Client: How does a binder cover a greasy patch ringed with charges? That is the problem on my target, a carrier domain-containing protein from Eubacterium.

Target: MNERITQCVLGAHNRILAEKHIEKESSIDMEIRPRNGITSESIVTLLLDIEDELDIDLDEYLPEIRKCRTIGQLIEIVEMACKK

Starting minibinder: EDLFIKKIAKFIEKMVKEEEEEDEDGDDFMDIIVKVFKVFKKKMKKIVEDVIEEAKDEGDEEEDEKIVKKQFKKIRKKFKKRIAEQVSNPEKKQ

Predicted structure:
Amino acid sequence: MNERITQCVLGAHNRILAEKHIEKESSIDMEIRPRNGITSESIVTLLLDIEDELDIDLDEYLPEIRKCRTIGQLIEIVEMACKK
Amino acid sequence: EDLFIKKIAKFIEKMVKEEEEEDEDGDDFMDIIVKVFKVFKKKMKKIVEDVIEEAKDEGDEEEDEKIVKKQFKKIRKKFKKRIAEQVSNPEKKQ
Repeated sequence: MNERITQCVLGAHNRILAEKHIEKESSIDMEIRPRNGITSESIVTLLLDIEDELDIDLDEYLPEIRKCRTIGQLIEIVEMACKK
Repeated sequence: EDLFIKKIAKFIEKMVKEEEEEDEDGDDFMDIIVKVFKVFKKKMKKIVEDVIEEAKDEGDEEEDEKIVKKQFKKIRKKFKKRIAEQVSNPEKKQ
């Protein structure tokens, strides 16, 4: 598991949690959207932030991203995008 | 350019709002995200292609790629700022 990718995704998710005043830190087991407070637009910005920081394109991985429920699952997909 | 960003943000907001009203299913949430992300990326790429086409007379290909990346970052930054300004905690309502 690539530590840089993990910190990128956790960092981006933590920024969203902070913007929504959710006093939790993101973790690999955490759901991408905790039940309240996070909107779909915010998670779209999460994906955009990841693309920008890592200089990758996630478009071809969207079917896999659609199935993700946790940050750890998303990190795995981002790692596959980076190998390409 | 600013007008296009507002138009895209409103379109994305509308799509997300319509999907959220269906129910609270987590699977629908990720479907909405993927749809919105795909639409946003497609529109961004179109805008950047149009800008490059207009500037192509004097552009070097390497210079064009740098311009594209700069435009993507600028558009994404404005979009994130607009979303943050529009989103308040559970507007809910009803």

Consultant: The binder's second helix lies across target I43, V44, L47, L48 and L62, while its charged residues meet an acidic rim on one side and arginines on the other. Every structure and outcome here is computed, with nothing measured.

Client: Is predicted binding gained or reduced with F to L at position 29 and K to Y at 45?

Consultant: Greatly reduced, with no reliable pose predicted. Binder F29 lay against target R33, T39, S40 and I43, and binder K45 paired with target D57 and D59. Losing either ring or charge could be responsible.

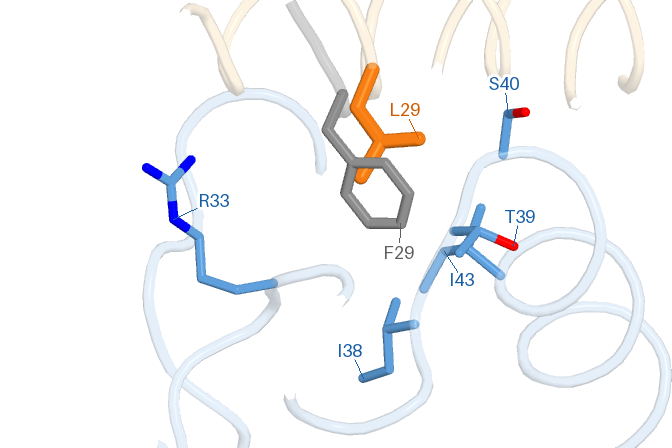
F to L at 29 near target R33, T39, S40 and I43, with the old side chain gray, the new orange and target residues blue. Each close-up shows one of several predicted models, with close polar atoms joined by dashes; the text goes by what most predictions agree on, which may be fewer bonds.

Client: Would you expect E to D at 24, I to F at 32 and F to K at 37 to loosen the hold?

Consultant: Yes, the predicted hold loosens sharply, leaving placement uncertain. Binder F37 covered target V44, L47, L48 and L62, probably a costly place to bury lysine, though the other substitutions may contribute.

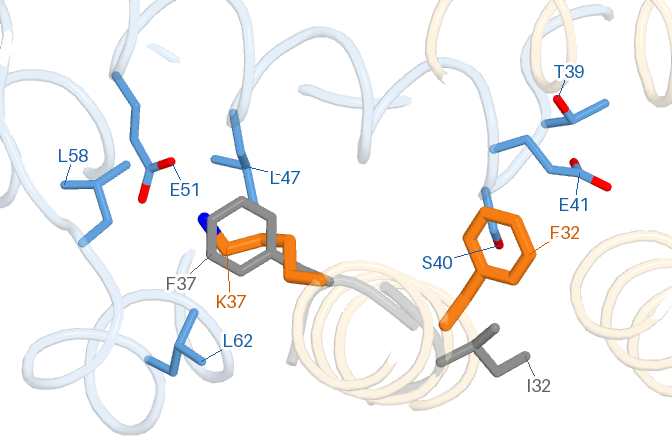
F to K at 37 and I to F at 32, overlaid on the earlier pose, near target S40, L47 and L62.

Client: Are V to S at 16, F to Y at 37, M to R at 44 and I to V at 83 an upgrade?

Consultant: Yes, a predicted upgrade, and this becomes the working design. Binder Y37 keeps the leucine contacts and adds hydrogen bonds to target E51 and the D59 backbone. Tyrosine plausibly suits this boundary between greasy and polar surface, but four substitutions and a shifted pose prevent assigning credit.

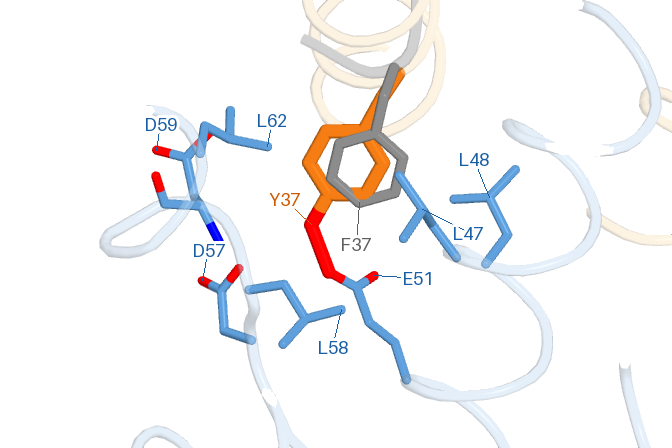
F to Y at 37 among target L47, L48, E51, D59 and L62.

Client: Do S to Q at 16, M to D at 30, V to E at 36 and K to Y at 41 strengthen the hold?

Consultant: No, predicted binding gets far weaker, without a dependable pose. Binder M30 touched target I65 and R66, and binder V36 touched target V44, packing that acids probably suit poorly. Binder K41's salt bridges to target E51 and D57 are also forfeited.

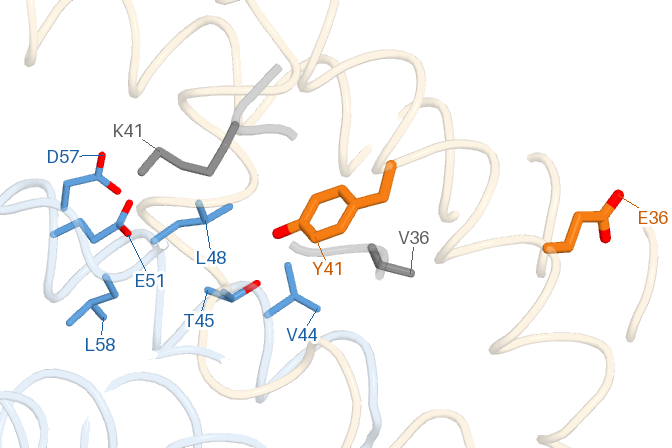
K to Y at 41 and V to E at 36, overlaid on the earlier pose, near target V44, E51 and D57.

Client: Is binding gained or reduced with I to V at 33?

Consultant: Gained, in the prediction, and valine stays. Both side chains touch target S40, I43 and V44. Trimming one carbon may let neighbors settle, since binder M15 now reaches target E41.

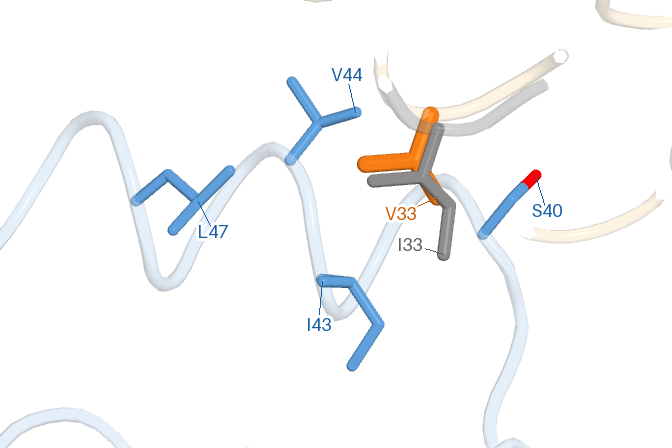
I to V at 33 beside target S40, I43 and V44.

Client: Would you expect E to F at 19, D to G at 27, Y to S at 37 and R to K at 76 to loosen the hold?

Consultant: Yes, it is predicted to loosen greatly, and no trustworthy pose emerges. Serine is too short to replace binder Y37 against target L47, L48 and L62. That is a likely cause, although binder E19's contact with target T39 and binder R76's bridge to target D49 are also at stake.

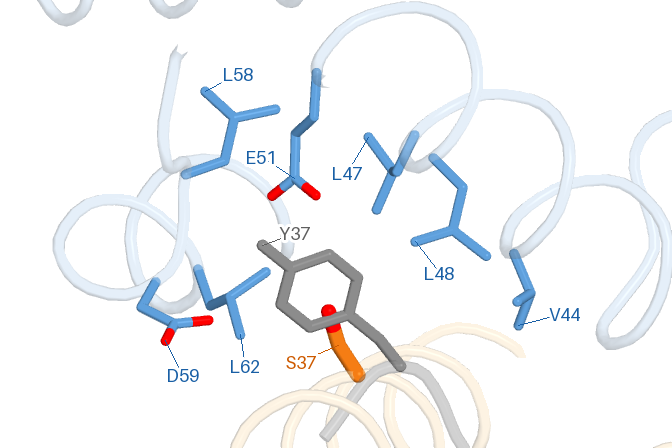
Y to S at 37 among target L47, L48, E51 and L62.

Client: Are G to Q at 26, I to L at 32 and V to I at 36 an upgrade over the working design?

Consultant: Yes, a computed upgrade, and all three carry forward. Where glycine only grazed target R33, binder Q26 hydrogen-bonds to the target's I32 backbone and rests against its R69. The other two still touch target S40 and V44, respectively. Glutamine's reach may help, but its effect isn't isolated.

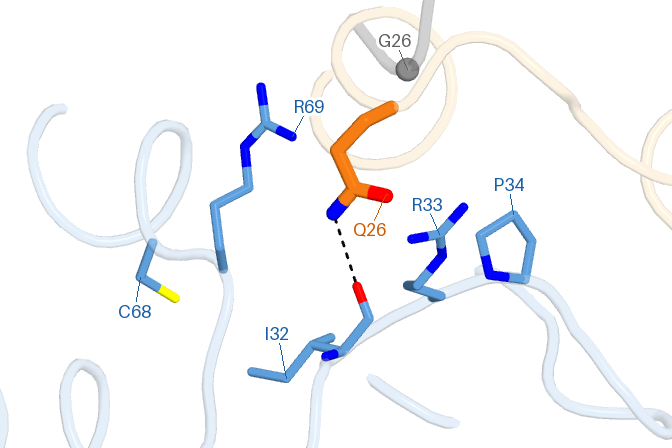
G to Q at 26 near target I32, R33 and R69.

Client: Does V to I at 34 strengthen the hold?

Consultant: No, predicted binding stays roughly where it was, so valine remains. Isoleucine keeps contact with target L62 but loses target R66.

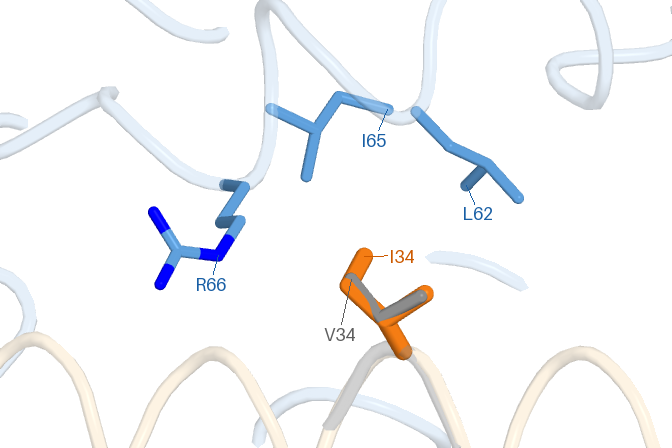
V to I at 34 beside target L62, I65 and R66.

Client: Is binding gained or reduced with K to Q at 38?

Consultant: Neither; the prediction is about unchanged, and lysine stays. Both residues lean on target L62, suggesting the charge matters little.

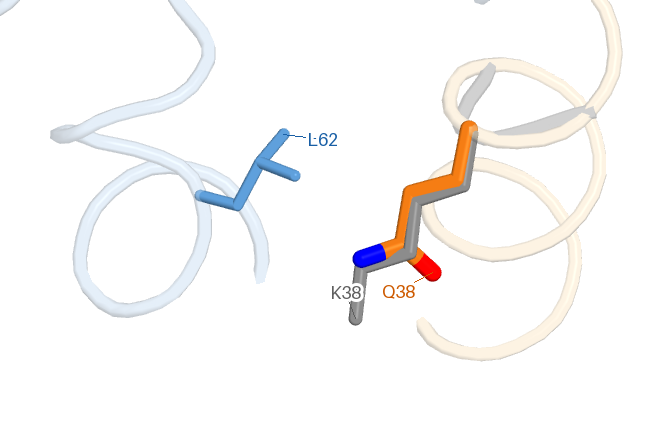
K to Q at 38 beside target L62.

Client: Would you expect M to I at 15 to loosen the hold?

Consultant: No, the modelled hold tightens, and isoleucine joins the working design. It keeps target T39 and E41 while giving up target S40. A less flexible side chain may fit better, though the contacts don't explain the gain.

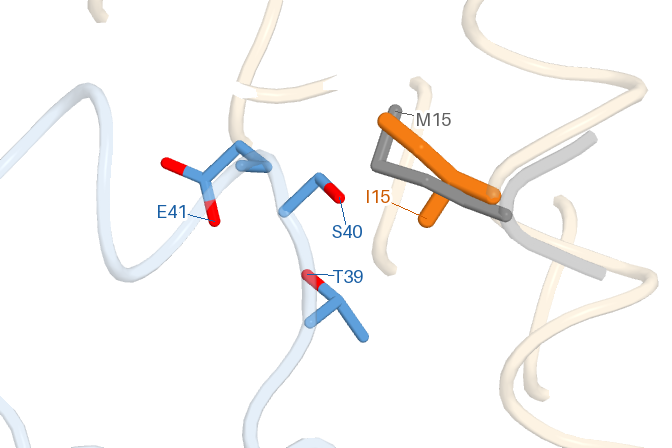
M to I at 15 beside target T39, S40 and E41.

Client: Are I to V at 15, E to W at 22, D to W at 27 and F to V at 40 an upgrade?

Consultant: No, a steep predicted downgrade, with no convincing placement. The variant gives up binder D27's salt bridge to target R69, adds two bulky rings, and shrinks side chains facing target T39 and L48. Any of these might hurt.

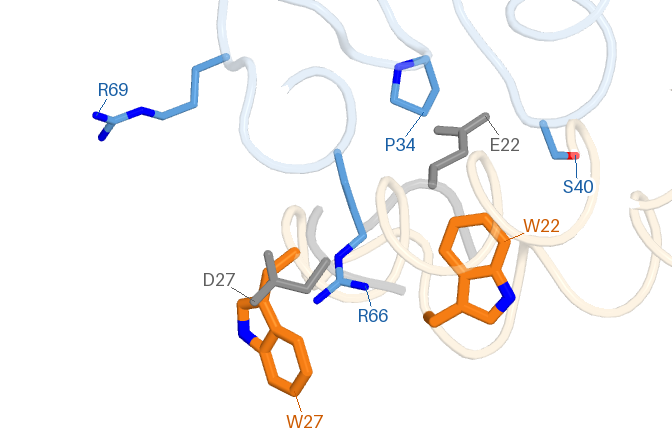
D to W at 27 and E to W at 22 near target P34, R66 and R69.

Client: Does E to K at 65 strengthen the hold?

Consultant: No, computed binding barely moves, and glutamate stays. Neither residue makes lasting contact with the target, probably why reversing this third-helix charge is tolerated.

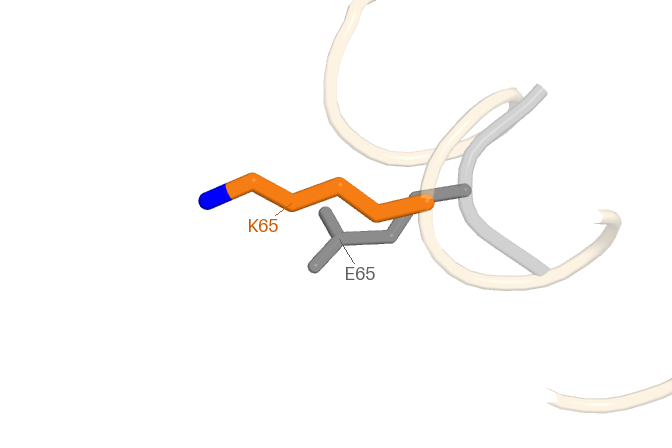
E to K at 65, with no target residue close enough to draw.

Client: Is binding gained or reduced with F to E at 11, Q to E at 26, F to K at 79 and Q to N at 86?

Consultant: Heavily reduced, by prediction. Binder E26 and K79 form salt bridges to target R33 and E41, respectively, but position 26 loses its hydrogen bond and sits near the like charge of target E31. The binder shifts, and its E18 loses hydrogen bonds to target S40. The new bridges apparently cannot compensate.

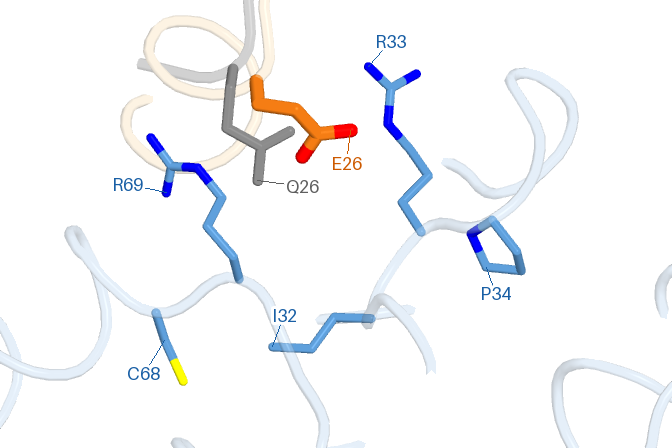
Q to E at 26 near target I32, R33 and R69.

Client: Would you expect E to S at 1 and V to I at 34 to loosen the hold?

Consultant: No, the predicted hold tightens, and both are kept. Binder position 1 stays off the interface, and I34 again keeps target L62 while losing target R66. Binder Y37 gains a hydrogen bond to target D59. Since the substitution at 34 was neutral alone in an earlier design, the cause is unclear.

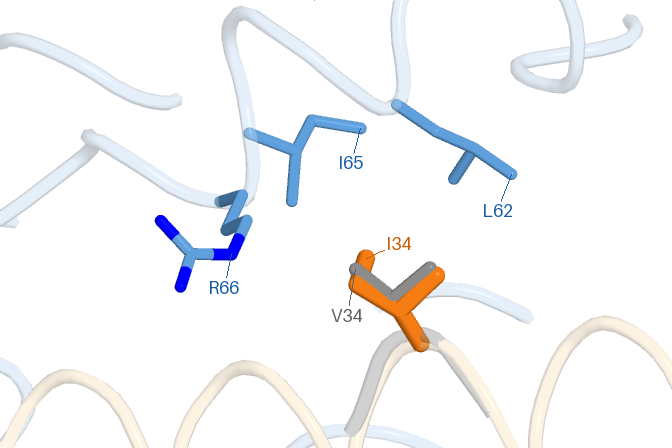
V to I at 34 near target L62, I65 and R66.

Client: Are I to L at 12 and R to K at 76 an upgrade?

Consultant: No, a large predicted downgrade. Binder L12 newly touches target E41, and position 76 switches its salt bridge from target D49 to D52. The pose moves, separating binder I15 from target T39 and E41. Either conservative substitution might disturb the alignment.

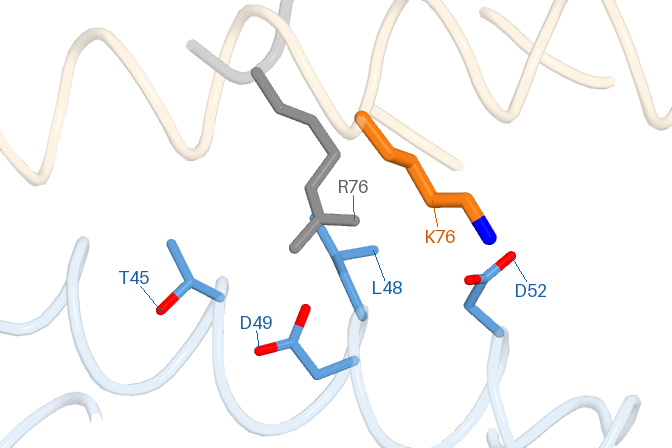
R to K at 76 near target L48, D49 and D52.

Client: Do I to F at 15, E to V at 24, F to L at 29 and D to N at 31 strengthen the hold?

Consultant: No, modelled binding gets weaker. Binder F15 leaves the interface, L29 retains only target S40, and binder N31 swaps a salt bridge with target R66 for a hydrogen bond. These losses seem to outweigh binder V24's new backbone hydrogen bond to target R33.

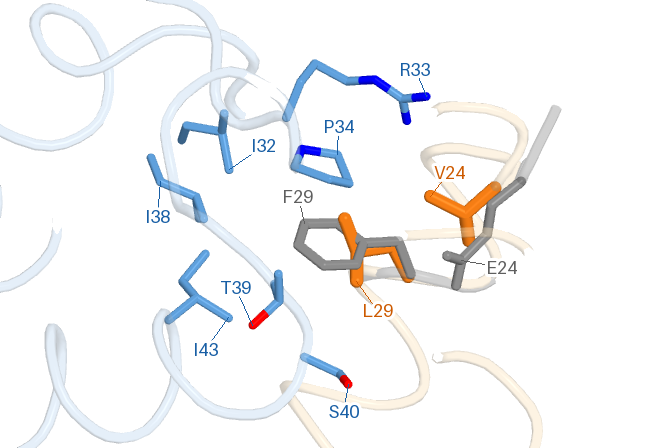
F to L at 29 and E to V at 24 near target R33, P34 and S40.

Client: Is binding gained or reduced with F to Q at 40 and E to K at 65?

Consultant: Predicted binding is much reduced. The substitution at 65 was neutral earlier, which points to 40. Glutamine still touches target L48, but a polar amide probably covers leucine less well than a ring. Binder I15 also loses target T39 and E41.

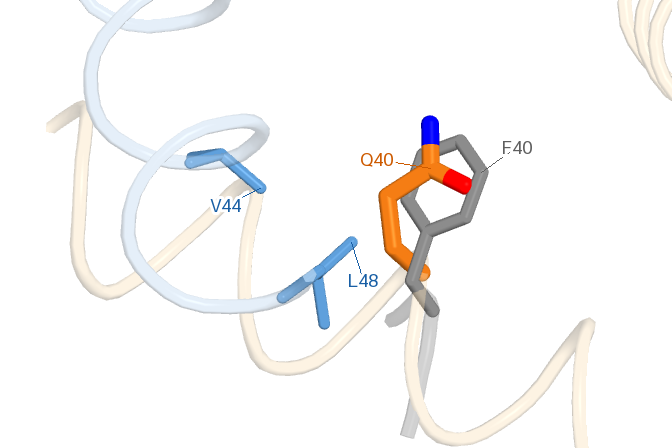
F to Q at 40 beside target V44 and L48.

Client: Which design comes out best?

Consultant: The working design that acquired S1 and I34, also carrying I15, S16, Q26, L32, V33, I36, Y37, R44 and V83. It is predicted to bind far better than the start, with a confidently modelled interface.

Its sequence: SDLFIKKIAKFIEKISKEEEEEDEDQDDFMDLVIKIYKVFKKKRKKIVEDVIEEAKDEGDEEEDEKIVKKQFKKIRKKFKKRVAEQVSNPEKKQ

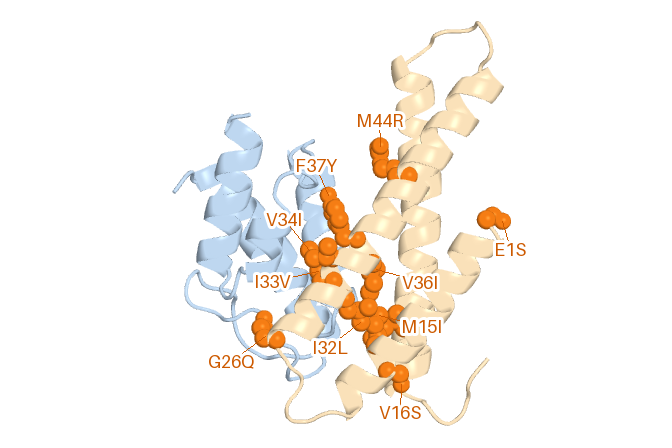
The whole complex, target pale blue and binder pale orange, with side chains that differ from the start as orange spheres.

Client: So what does this target want from a binder?

Consultant: The predictions favor a nonpolar face on the second helix. That means aromatic F29 against target P34, T39 and I43, aromatic F40 over target L48, compact V33 beside target I43, and aliphatic residues at 34 and 36 against target L62 and V44. Binder Y37 offers a ring for the leucines and a hydroxyl for target E51 and D59.

Around that core, they favor I15 against target T39 and E41, with E18 and Q26 hydrogen-bonding to target S40 and the target's I32 backbone. Charges should complement the rim: binder D27 and D31 for target R69 and R66, and binder K41 and R76 for its acids.

They disfavor charges in the nonpolar face, smaller replacements for the aromatics, and substitutions that pull the first helix off target T39 to E41, although those warnings rest on variants with several substitutions at once.